# Changes to a minibinder against an HPr domain-containing protein

The target was an HPr domain-containing protein from Lentisphaerota.

Target sequence: MLERKVVIRNQAGIHCRPSSMILMAAQEFPGCRFKVTSRNGDSDLTSILSLISLGLERGNEVTITADGAEEEAAMEKIAHLFSFEFDFPRE

Starting binder: DYERAFNGALYLPPESPDFFDRLEAAGRRAARMSPARRRRVVRRLERLEAREKARLAPLVPPGLGLQALVVEAPDGRPPVMAFLAVRARRAHQ

A model of the two together, with the target as the first chain:
């Protein structure tokens, strides 16, 4: 089981589009279970509704756990997406 | 009338045209609730989504699965959530 803390960097936070991309990525690792914990609650990355309901904004910190097959690769990809700037650049 | 493809996927509409708007709004409201109340509300919303997926499942071509995803509009309209029939991973789940 791996655990990593990540800070949200996307200017508009983890709204519907970033949430959709994160869920797609999690499905690439079907033997790995995820939990994302924030001040507002948690999500196991199986429902876009649970992730959106966390209300994650730029600057918020989450703790990600990945447990199972390919957990190192899974953590690398999921942690990257939570810190990714999906909306940059928008000039 | 869903004919757009995304890696072989088709859009499938929910029974109610405002289904995803209601789910998204409820999810945002849940973000302001206590953790215990949020969990109960989110589980109810997840069951509603699962019921809609089950209703649409017979329309999904073999080899594909349903996923609620954001769909970009090609004509510059705002993106919307929809059920897409997308290639499923070869997991047993």
């Amino acid at each position: 089981m791996l655990e990593r803390k990540v800070v949200i960097r996307n200017q508009a936070g983890i709204h519907c589009r970033p949430s959709s991309m994160i869920l797609m990525a999690a499905q690439e690792f079907p033997g790995c279970r995820f939990k994302v914990t924030s001040r507002n609650g948690d999500s196991d990355l199986t429902s876009i509704l649970s992730l959106i309901s966390l209300g994650l904004e730029r600057g918020n910190e989450v703790t990600i756990t990945a447990d199972g097959a390919e957990e190192e690769a899974a953590m690398e990809k999921i942690a990257h997406l939570f810190s990714f700037e999906f909306d940059f650049p928008r000039e | 009338d869903y004919e757009r493809a995304f890696n072989g996927a088709l859009y499938l509409p929910p029974e109610s045209p405002d289904f995803f708007d209601r789910l998204e709004a409820a999810g945002r409201r849940a973000a302001r609730m206590s953790p215990a109340r949020r969990r109960r509300v989110v589980r109810r919303l997840e069951r509603l989504e699962a019921r809609e997926k089950a209703r649409l499942a017979p329309l999904v071509p073999p080899g594909l699965g349903l996923q609620a995803l954001v769909v970009e509009a090609p004509d510059g309209r705002p993106p919307v959530m929809a059920f897409l029939a997308v290639r499923a991973r070869r997991a047993h789940q």

All structures and outcomes described here were predicted by computation, with no laboratory measurement.

## Round 1: R38L, R39N and E72W

Three binder residues changed together. R38, in helix 2, hydrogen-bonded to target S53; R39 had no regular partner; and E72, in a loop, formed a salt bridge with target R17. With these changes, predicted association deteriorated, and the starting design remained the baseline. The variant could not be placed reliably on the target. Removing the hydrogen bond and salt bridge was a plausible cause, though no single change could be blamed.

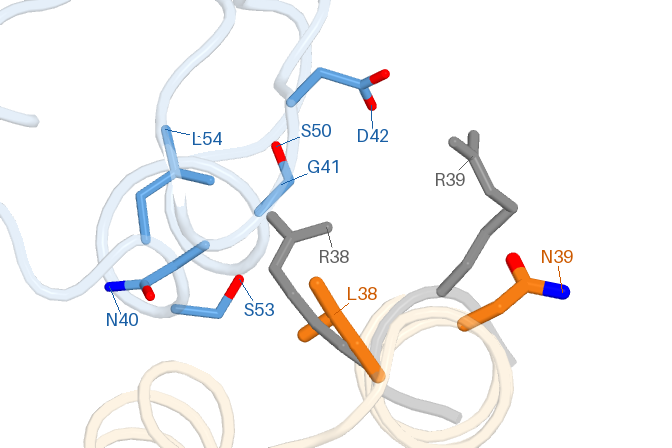
R38L and R39N laid onto the earlier pose near target N40, D42 and S53, with old side chains gray, new ones orange and target residues blue. Here and below, any dashes link polar atoms that lie close in one sampled model; the description keeps to bonds found in a majority of the models.

## Round 2: E15R

Binder E15 sat in a loop, without lasting contact with the target. E15R appeared to improve predicted binding and joined the baseline. The arginine found no target partner either, so contacts did not explain the gain. Reversing the charge may have acted at long range or within the binder.

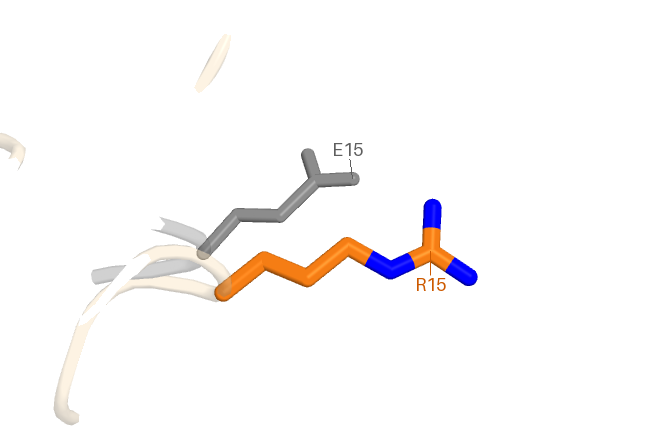
E15R, with no target residue near enough to draw.

## Round 3: L45H

Binder L45, in helix 2, grazed target L49. Judged against the baseline, the L45H variant's modelled hold was looser, and it was dropped. Its position on the target became uncertain. A polar histidine ring may have fitted poorly where leucine offered a nonpolar surface to both the target and the binder's own fold.

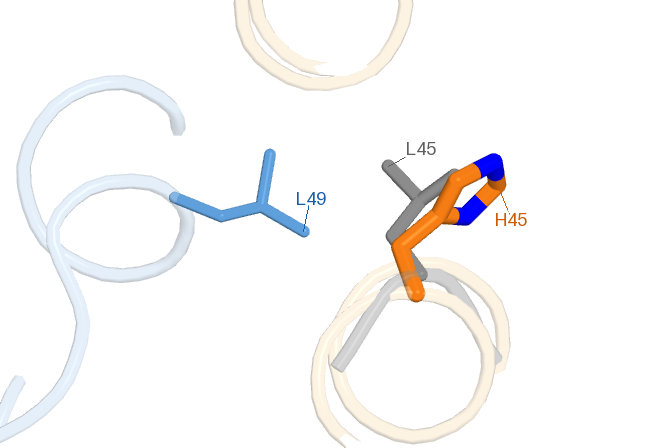
L45H beside target L49.

## Round 4: V70T, R89M and R90M

Binder V70, in strand 3, lay against target C16 and S20, with a backbone hydrogen bond to the latter. In a binder loop, R89 rested on target Q27 and R90 skimmed target P30 and G31. With all three changes in place, the binder was predicted to underperform the baseline.

T70 kept the backbone bond but leaned on target R17 instead. M89 only brushed Q27, M90 had no regular partner, and binder E24 gained contact with target I52. Threonine resembles valine in shape but carries a hydroxyl, which may have suited the site less well; the lost arginines could equally have been responsible.

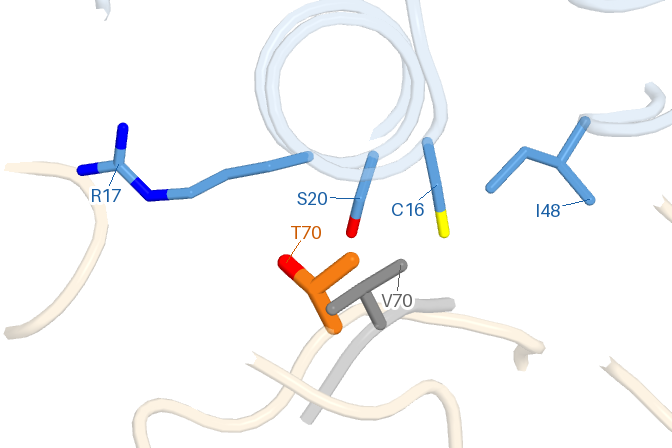
V70T among target C16, R17, S20 and I48.

## Round 5: G27I

Binder G27, in helix 1, made glancing contact with target I52 and S53. With G27I, computed association deteriorated, so the baseline stood. No dependable binding arrangement emerged. The bulky, branched isoleucine probably needed more room than the gap between the helices offered.

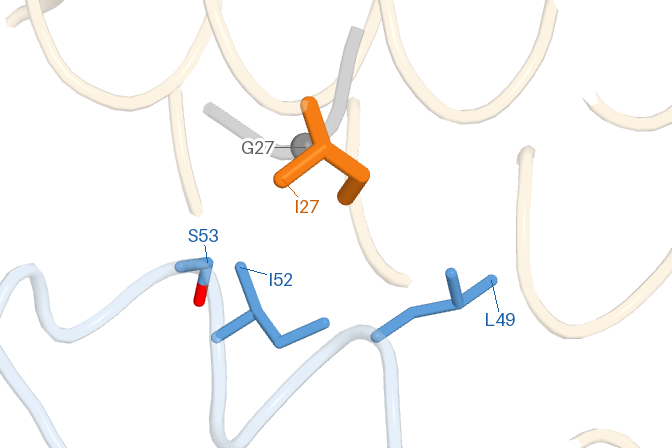
G27I facing target L49, I52 and S53.

## Round 6: L69V

Binder L69, in strand 3, sat against target S20 and M24. L69V appeared to have essentially no effect on predicted binding and was not kept. Valine retained M24 but lost S20, while binder R38 gained a hydrogen bond to the backbone of target S53 and binder Q67 reached target L23. A shorter hydrophobic side chain seemed sufficient, perhaps helped by those adjustments.

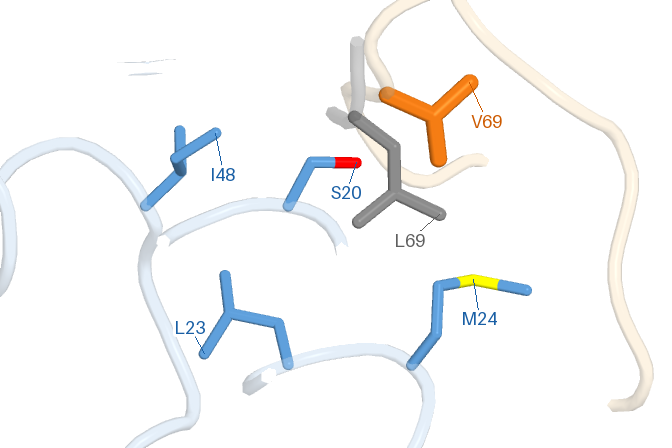
L69V near target S20, L23, M24 and I48.

## Round 7: L23Y, R38K and L45S

Binder L23, in helix 1, pressed against target L49, which binder L45 also grazed. R38 hydrogen-bonded to target S53 and to the backbone of target D42 and S50. The triple variant's predicted hold was far looser than the baseline's, and it was discarded.

Its placement was too uncertain to assign contacts. Tyrosine and serine may have spoiled the nonpolar surroundings of L49, and lysine, although positive, lacks arginine's broad array of hydrogen-bond donors. These effects could not be separated.

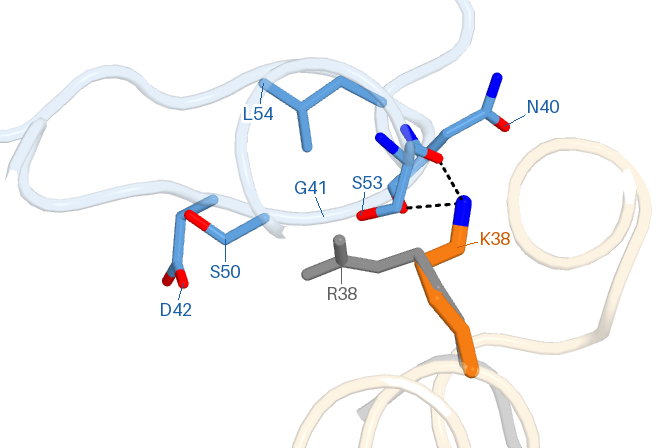
R38K near target N40, D42, S50 and S53.

## Round 8: R90F

Binder R90 lay in the terminal loop, just within reach of target P30 and G31. With R90F in place, the binder fell short of the baseline in the predictions and had no well-defined position on the target. Such faint original contacts hardly explained this, although an aromatic ring may have been a poor substitute at a probably exposed site.

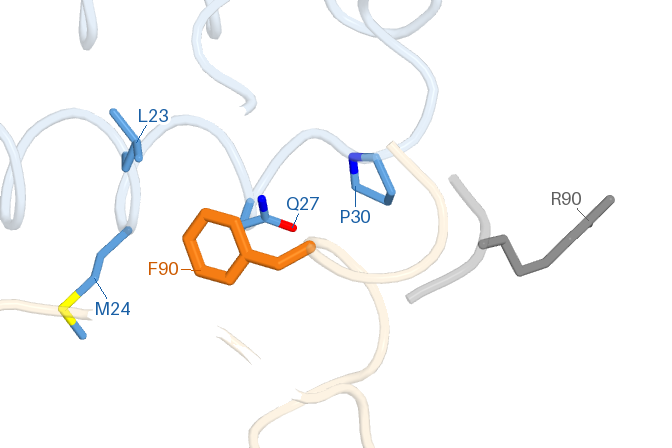
R90F laid onto the earlier pose near target L23, M24, Q27 and P30.

## Round 9: G27A

Binder G27, having no side chain, only skimmed target I52 and S53. With G27A, predicted association improved greatly, and this variant became the baseline.

The new methyl group nestled against target L49, I52 and S53. It probably filled a small hollow that glycine left empty and isoleucine had overfilled. Alanine also favors helices more than glycine does, so it may have steadied helix 1. One poor substitution, as in round 5, need not mean that a position cannot be improved.

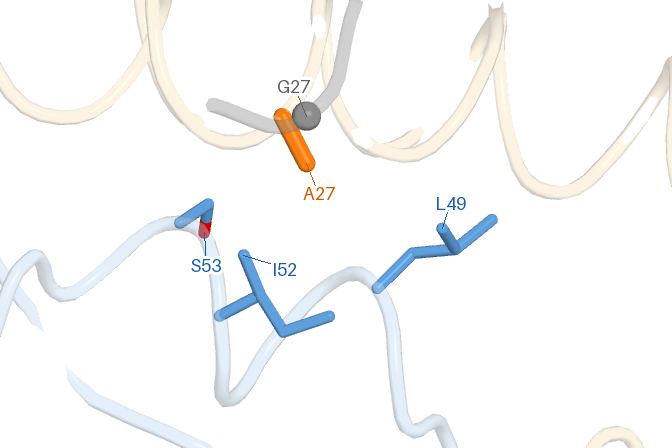
G27A facing target L49, I52 and S53.

## Round 10: A82G

Binder A82, in strand 4, had no persistent target contact. A82G appeared to impair modelled binding severely and was rejected. The predicted complex became unreliable, and interface contacts offered no explanation. Glycine adds flexibility and tends to destabilize strands, so it may have weakened the sheet that presented other residues to the target.

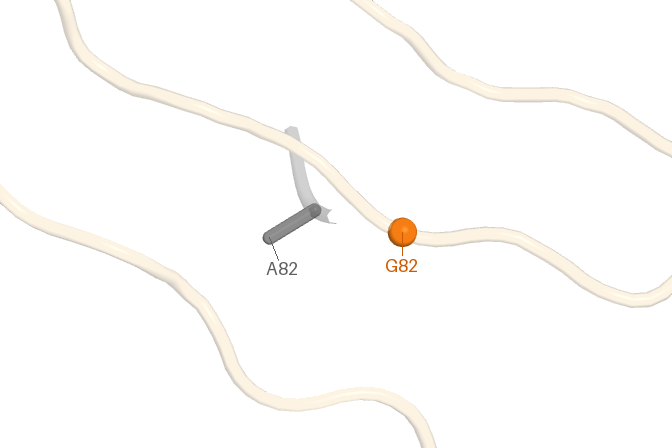
A82G, with no target residue near enough to draw.

## Round 11: A30P, Q67N and E72L

Binder A30, in helix 1, brushed target N40 and S53. Q67, in strand 3, hydrogen-bonded to target Q27 and the backbone of target T46, while E72 paired with target R17. Against the baseline, this variant's computed hold was much looser, with no trustworthy placement. Any of the changes could have contributed: proline disrupts helices, asparagine has less reach than glutamine, and leucine cannot form a salt bridge.

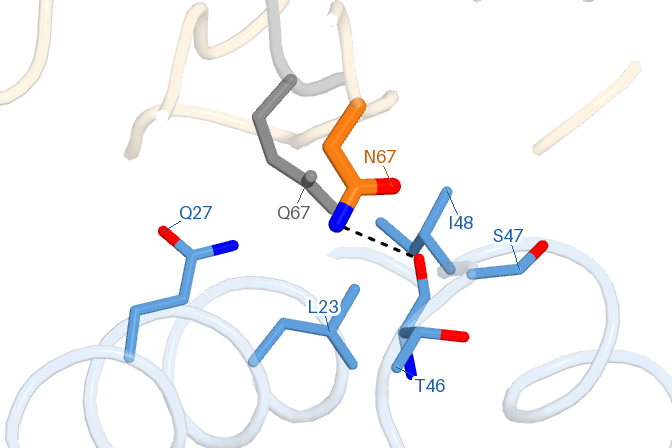
Q67N near target L23, Q27, T46, S47 and I48.

## Round 12: P79W

Binder P79, in a loop, lightly touched target R17. With P79W in place, the binder was predicted to underperform the baseline by a wide margin. How it sat on the target was unclear. The large indole may have crowded the interface, or the loop may have depended on proline's rigidity.

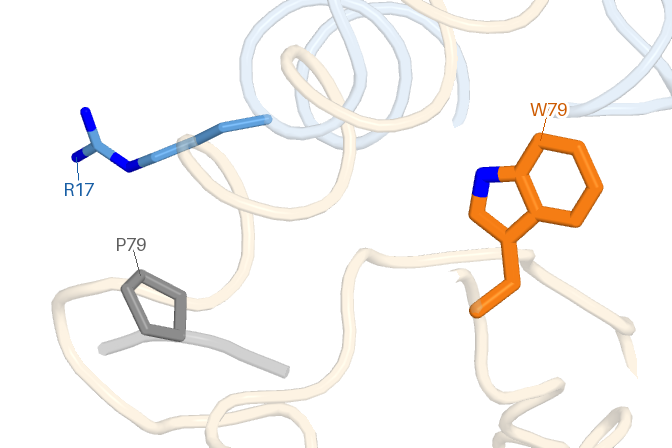
P79W laid onto the earlier pose beside target R17.

## Round 13: P13R

Binder P13 occupied a loop and had no regular target partner. With P13R, predicted association seemed to hold, and the baseline was left as it was. Arginine also stayed clear of the target, suggesting a tolerant position outside the interface.

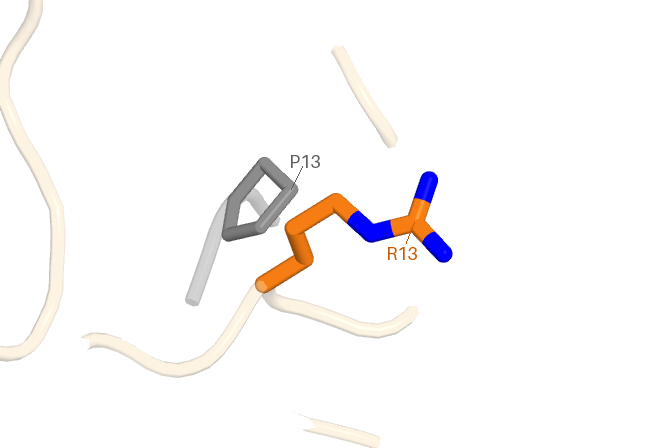
P13R, with no target residue near enough to draw.

## Round 14: V86R

Binder V86, in strand 4, made marginal contact with target Q27. V86R appeared to leave computed binding about the same and was not adopted. Arginine grazed target M24 and Q27, and binder R89 gained contact with target P30. There was apparently room for a long side chain here, but little to gain from it.

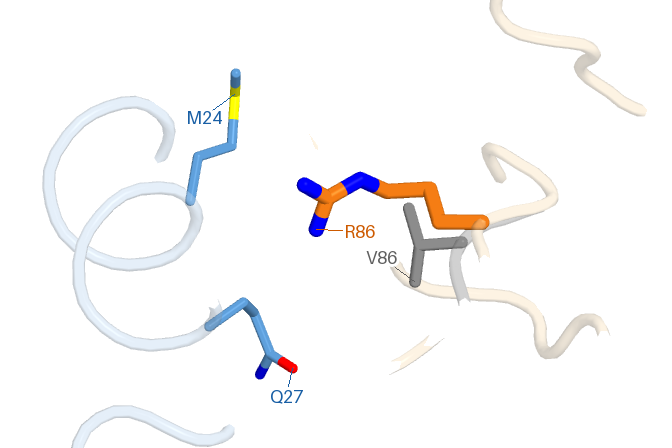
V86R near target M24 and Q27.

## Round 15: P13R, A31S and A73F

Binder A31, in helix 1, rested on target S53 and made a backbone hydrogen bond to target N40. The binder's loop residues P13 and A73 had no lasting target contacts. Judged against the baseline, the variant's predicted hold was firmer, and all three changes were carried forward.

S31 kept alanine's contacts, while R13 and F73 found no partners. Elsewhere, binder R38 gained contact with target L54, and binder L69 with target L23, suggesting a subtly closer fit. P13R alone had been neutral, but the gain could not be assigned to any one change.

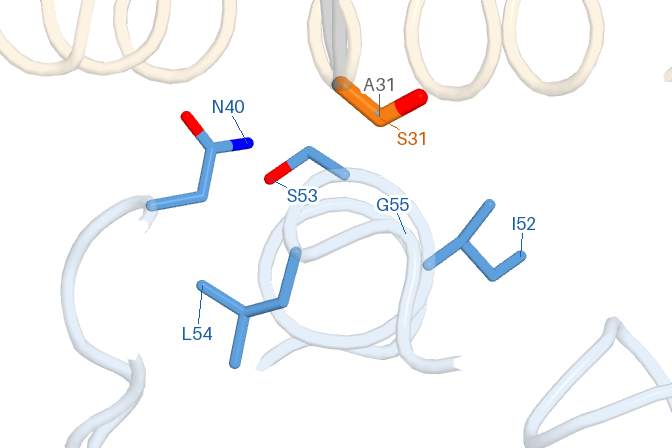
A31S near target N40, I52, S53, L54 and G55.

## Round 16: L23P, L45V and H92Y

Binder L23 lay against target L49, binder L45 skimmed the same residue, and H92, in the binder's terminal loop, had no consistent partner. With these changes in place, the binder fell far below the baseline in the predictions, without a credible binding arrangement. Proline may have distorted helix 1 and valine may have thinned the packing near L49, though the changes were not tested separately.

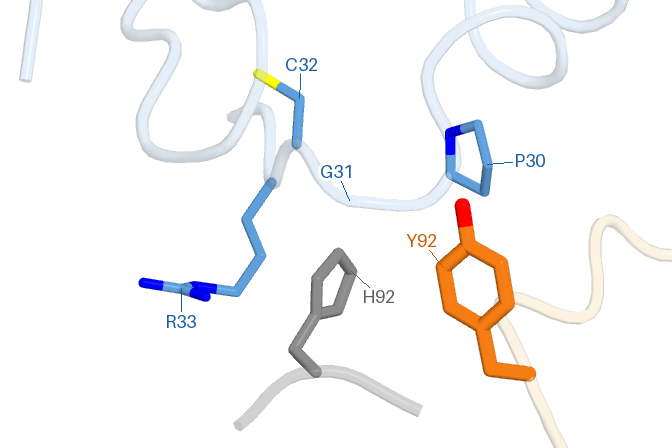
H92Y laid onto the earlier pose near target P30, G31, C32 and R33.

## Round 17: A30L, V42I and E46S

Binder A30 grazed target N40 and S53. In binder helix 2, V42 sat against target S50, and E46 hydrogen-bonded to target S47. With these changes, modelled association deteriorated sharply, and the baseline stood. The variant's placement was unresolved. Leucine and isoleucine may have crowded a close-fitting surface, while serine may have been too short to reach S47.

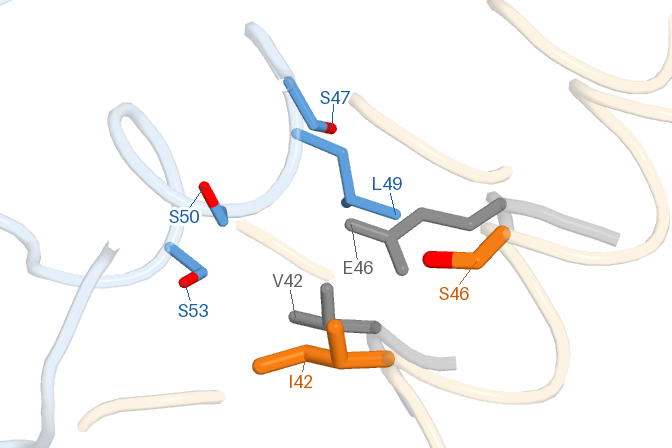
V42I and E46S near target S47, L49, S50 and S53.

## Round 18: R38M

In the baseline, binder R38 hydrogen-bonded to target S53 and the backbone of target N40 and D42, while lying against N40, S53 and L54. R38M appeared to impair predicted binding greatly and was dropped.

Methionine still touched N40 and S53 but made none of those hydrogen bonds. Binder P35 lost contact with N40, and binder M81 gained contact with target C16. A long nonpolar chain apparently reproduced part of arginine's packing but could not replace its polar tip.

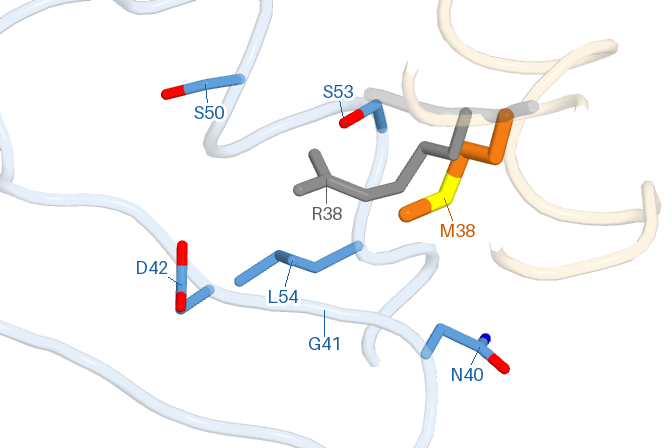
R38M near target N40, D42, S53 and L54.

## Round 19: R38I

Binder R38, with its hydrogen bonds to target N40, D42 and S53, was changed to isoleucine. The R38I variant's computed hold was far looser than the baseline's, and it was not kept.

Isoleucine touched only N40, and the binder shifted. Binder A27 lost target L49 and I52, and binder L23 moved from L49 to I52. Binder F19 met L49, and binder E24 hydrogen-bonded to the backbone of target C16. These new contacts apparently could not make up for arginine's hydrogen bonds, which probably helped hold the helices in position.

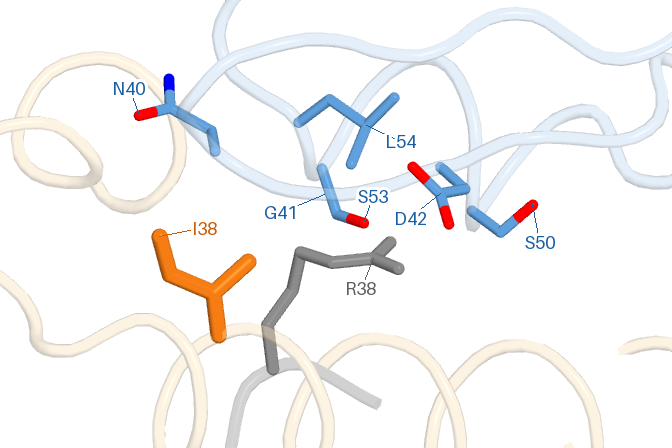
R38I near target N40, D42, S53 and L54.

## The resulting design

The best design overall came from round 15 and carried P13R, E15R, G27A, A31S and A73F. Its predicted binding was far better than that of the start, and its interface was modelled with confidence.

Final sequence: DYERAFNGALYLRPRSPDFFDRLEAAARRASRMSPARRRRVVRRLERLEAREKARLAPLVPPGLGLQALVVEFPDGRPPVMAFLAVRARRAHQ

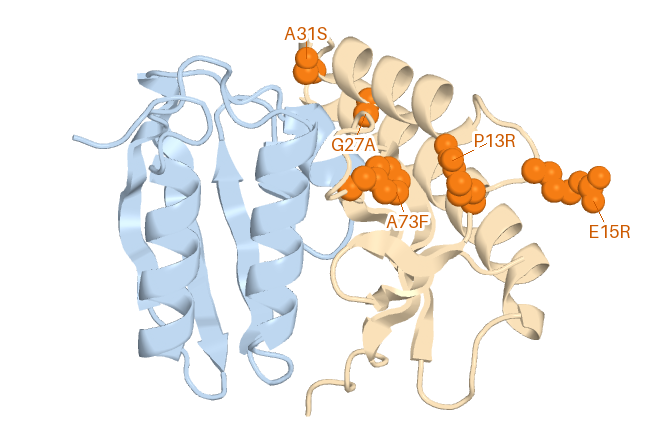
The final complex, with the target pale blue, the binder pale orange and side chains that differ from the start as orange spheres.

## What this target wanted from a binder

The predictions favored a close fit around the target helix bearing L49, S50, I52 and S53. The clearest preferences were alanine at binder position 27, where glycine seemed too small and isoleucine too large, and arginine at binder position 38, hydrogen-bonding to target N40, D42 and S53. Binder L23, S31, P35 and V42 supplied the surrounding packing, and leucine was preferred at position 45.

The binder's strands offered a second, nonpolar surface: L69 met target S20, L23 and M24, with valine also tolerated; V70 met target C16 and S20; and M81 met target I48. Polar links joined binder E46, Q67 and E72 to target S47, Q27 and R17, respectively, although their individual importance was not isolated.

The predictions disfavored nonpolar replacements for binder R38, large aromatics at positions 79 and 90, and glycine at position 82. Combinations that put proline into helix 1 or removed the polar links also fared poorly.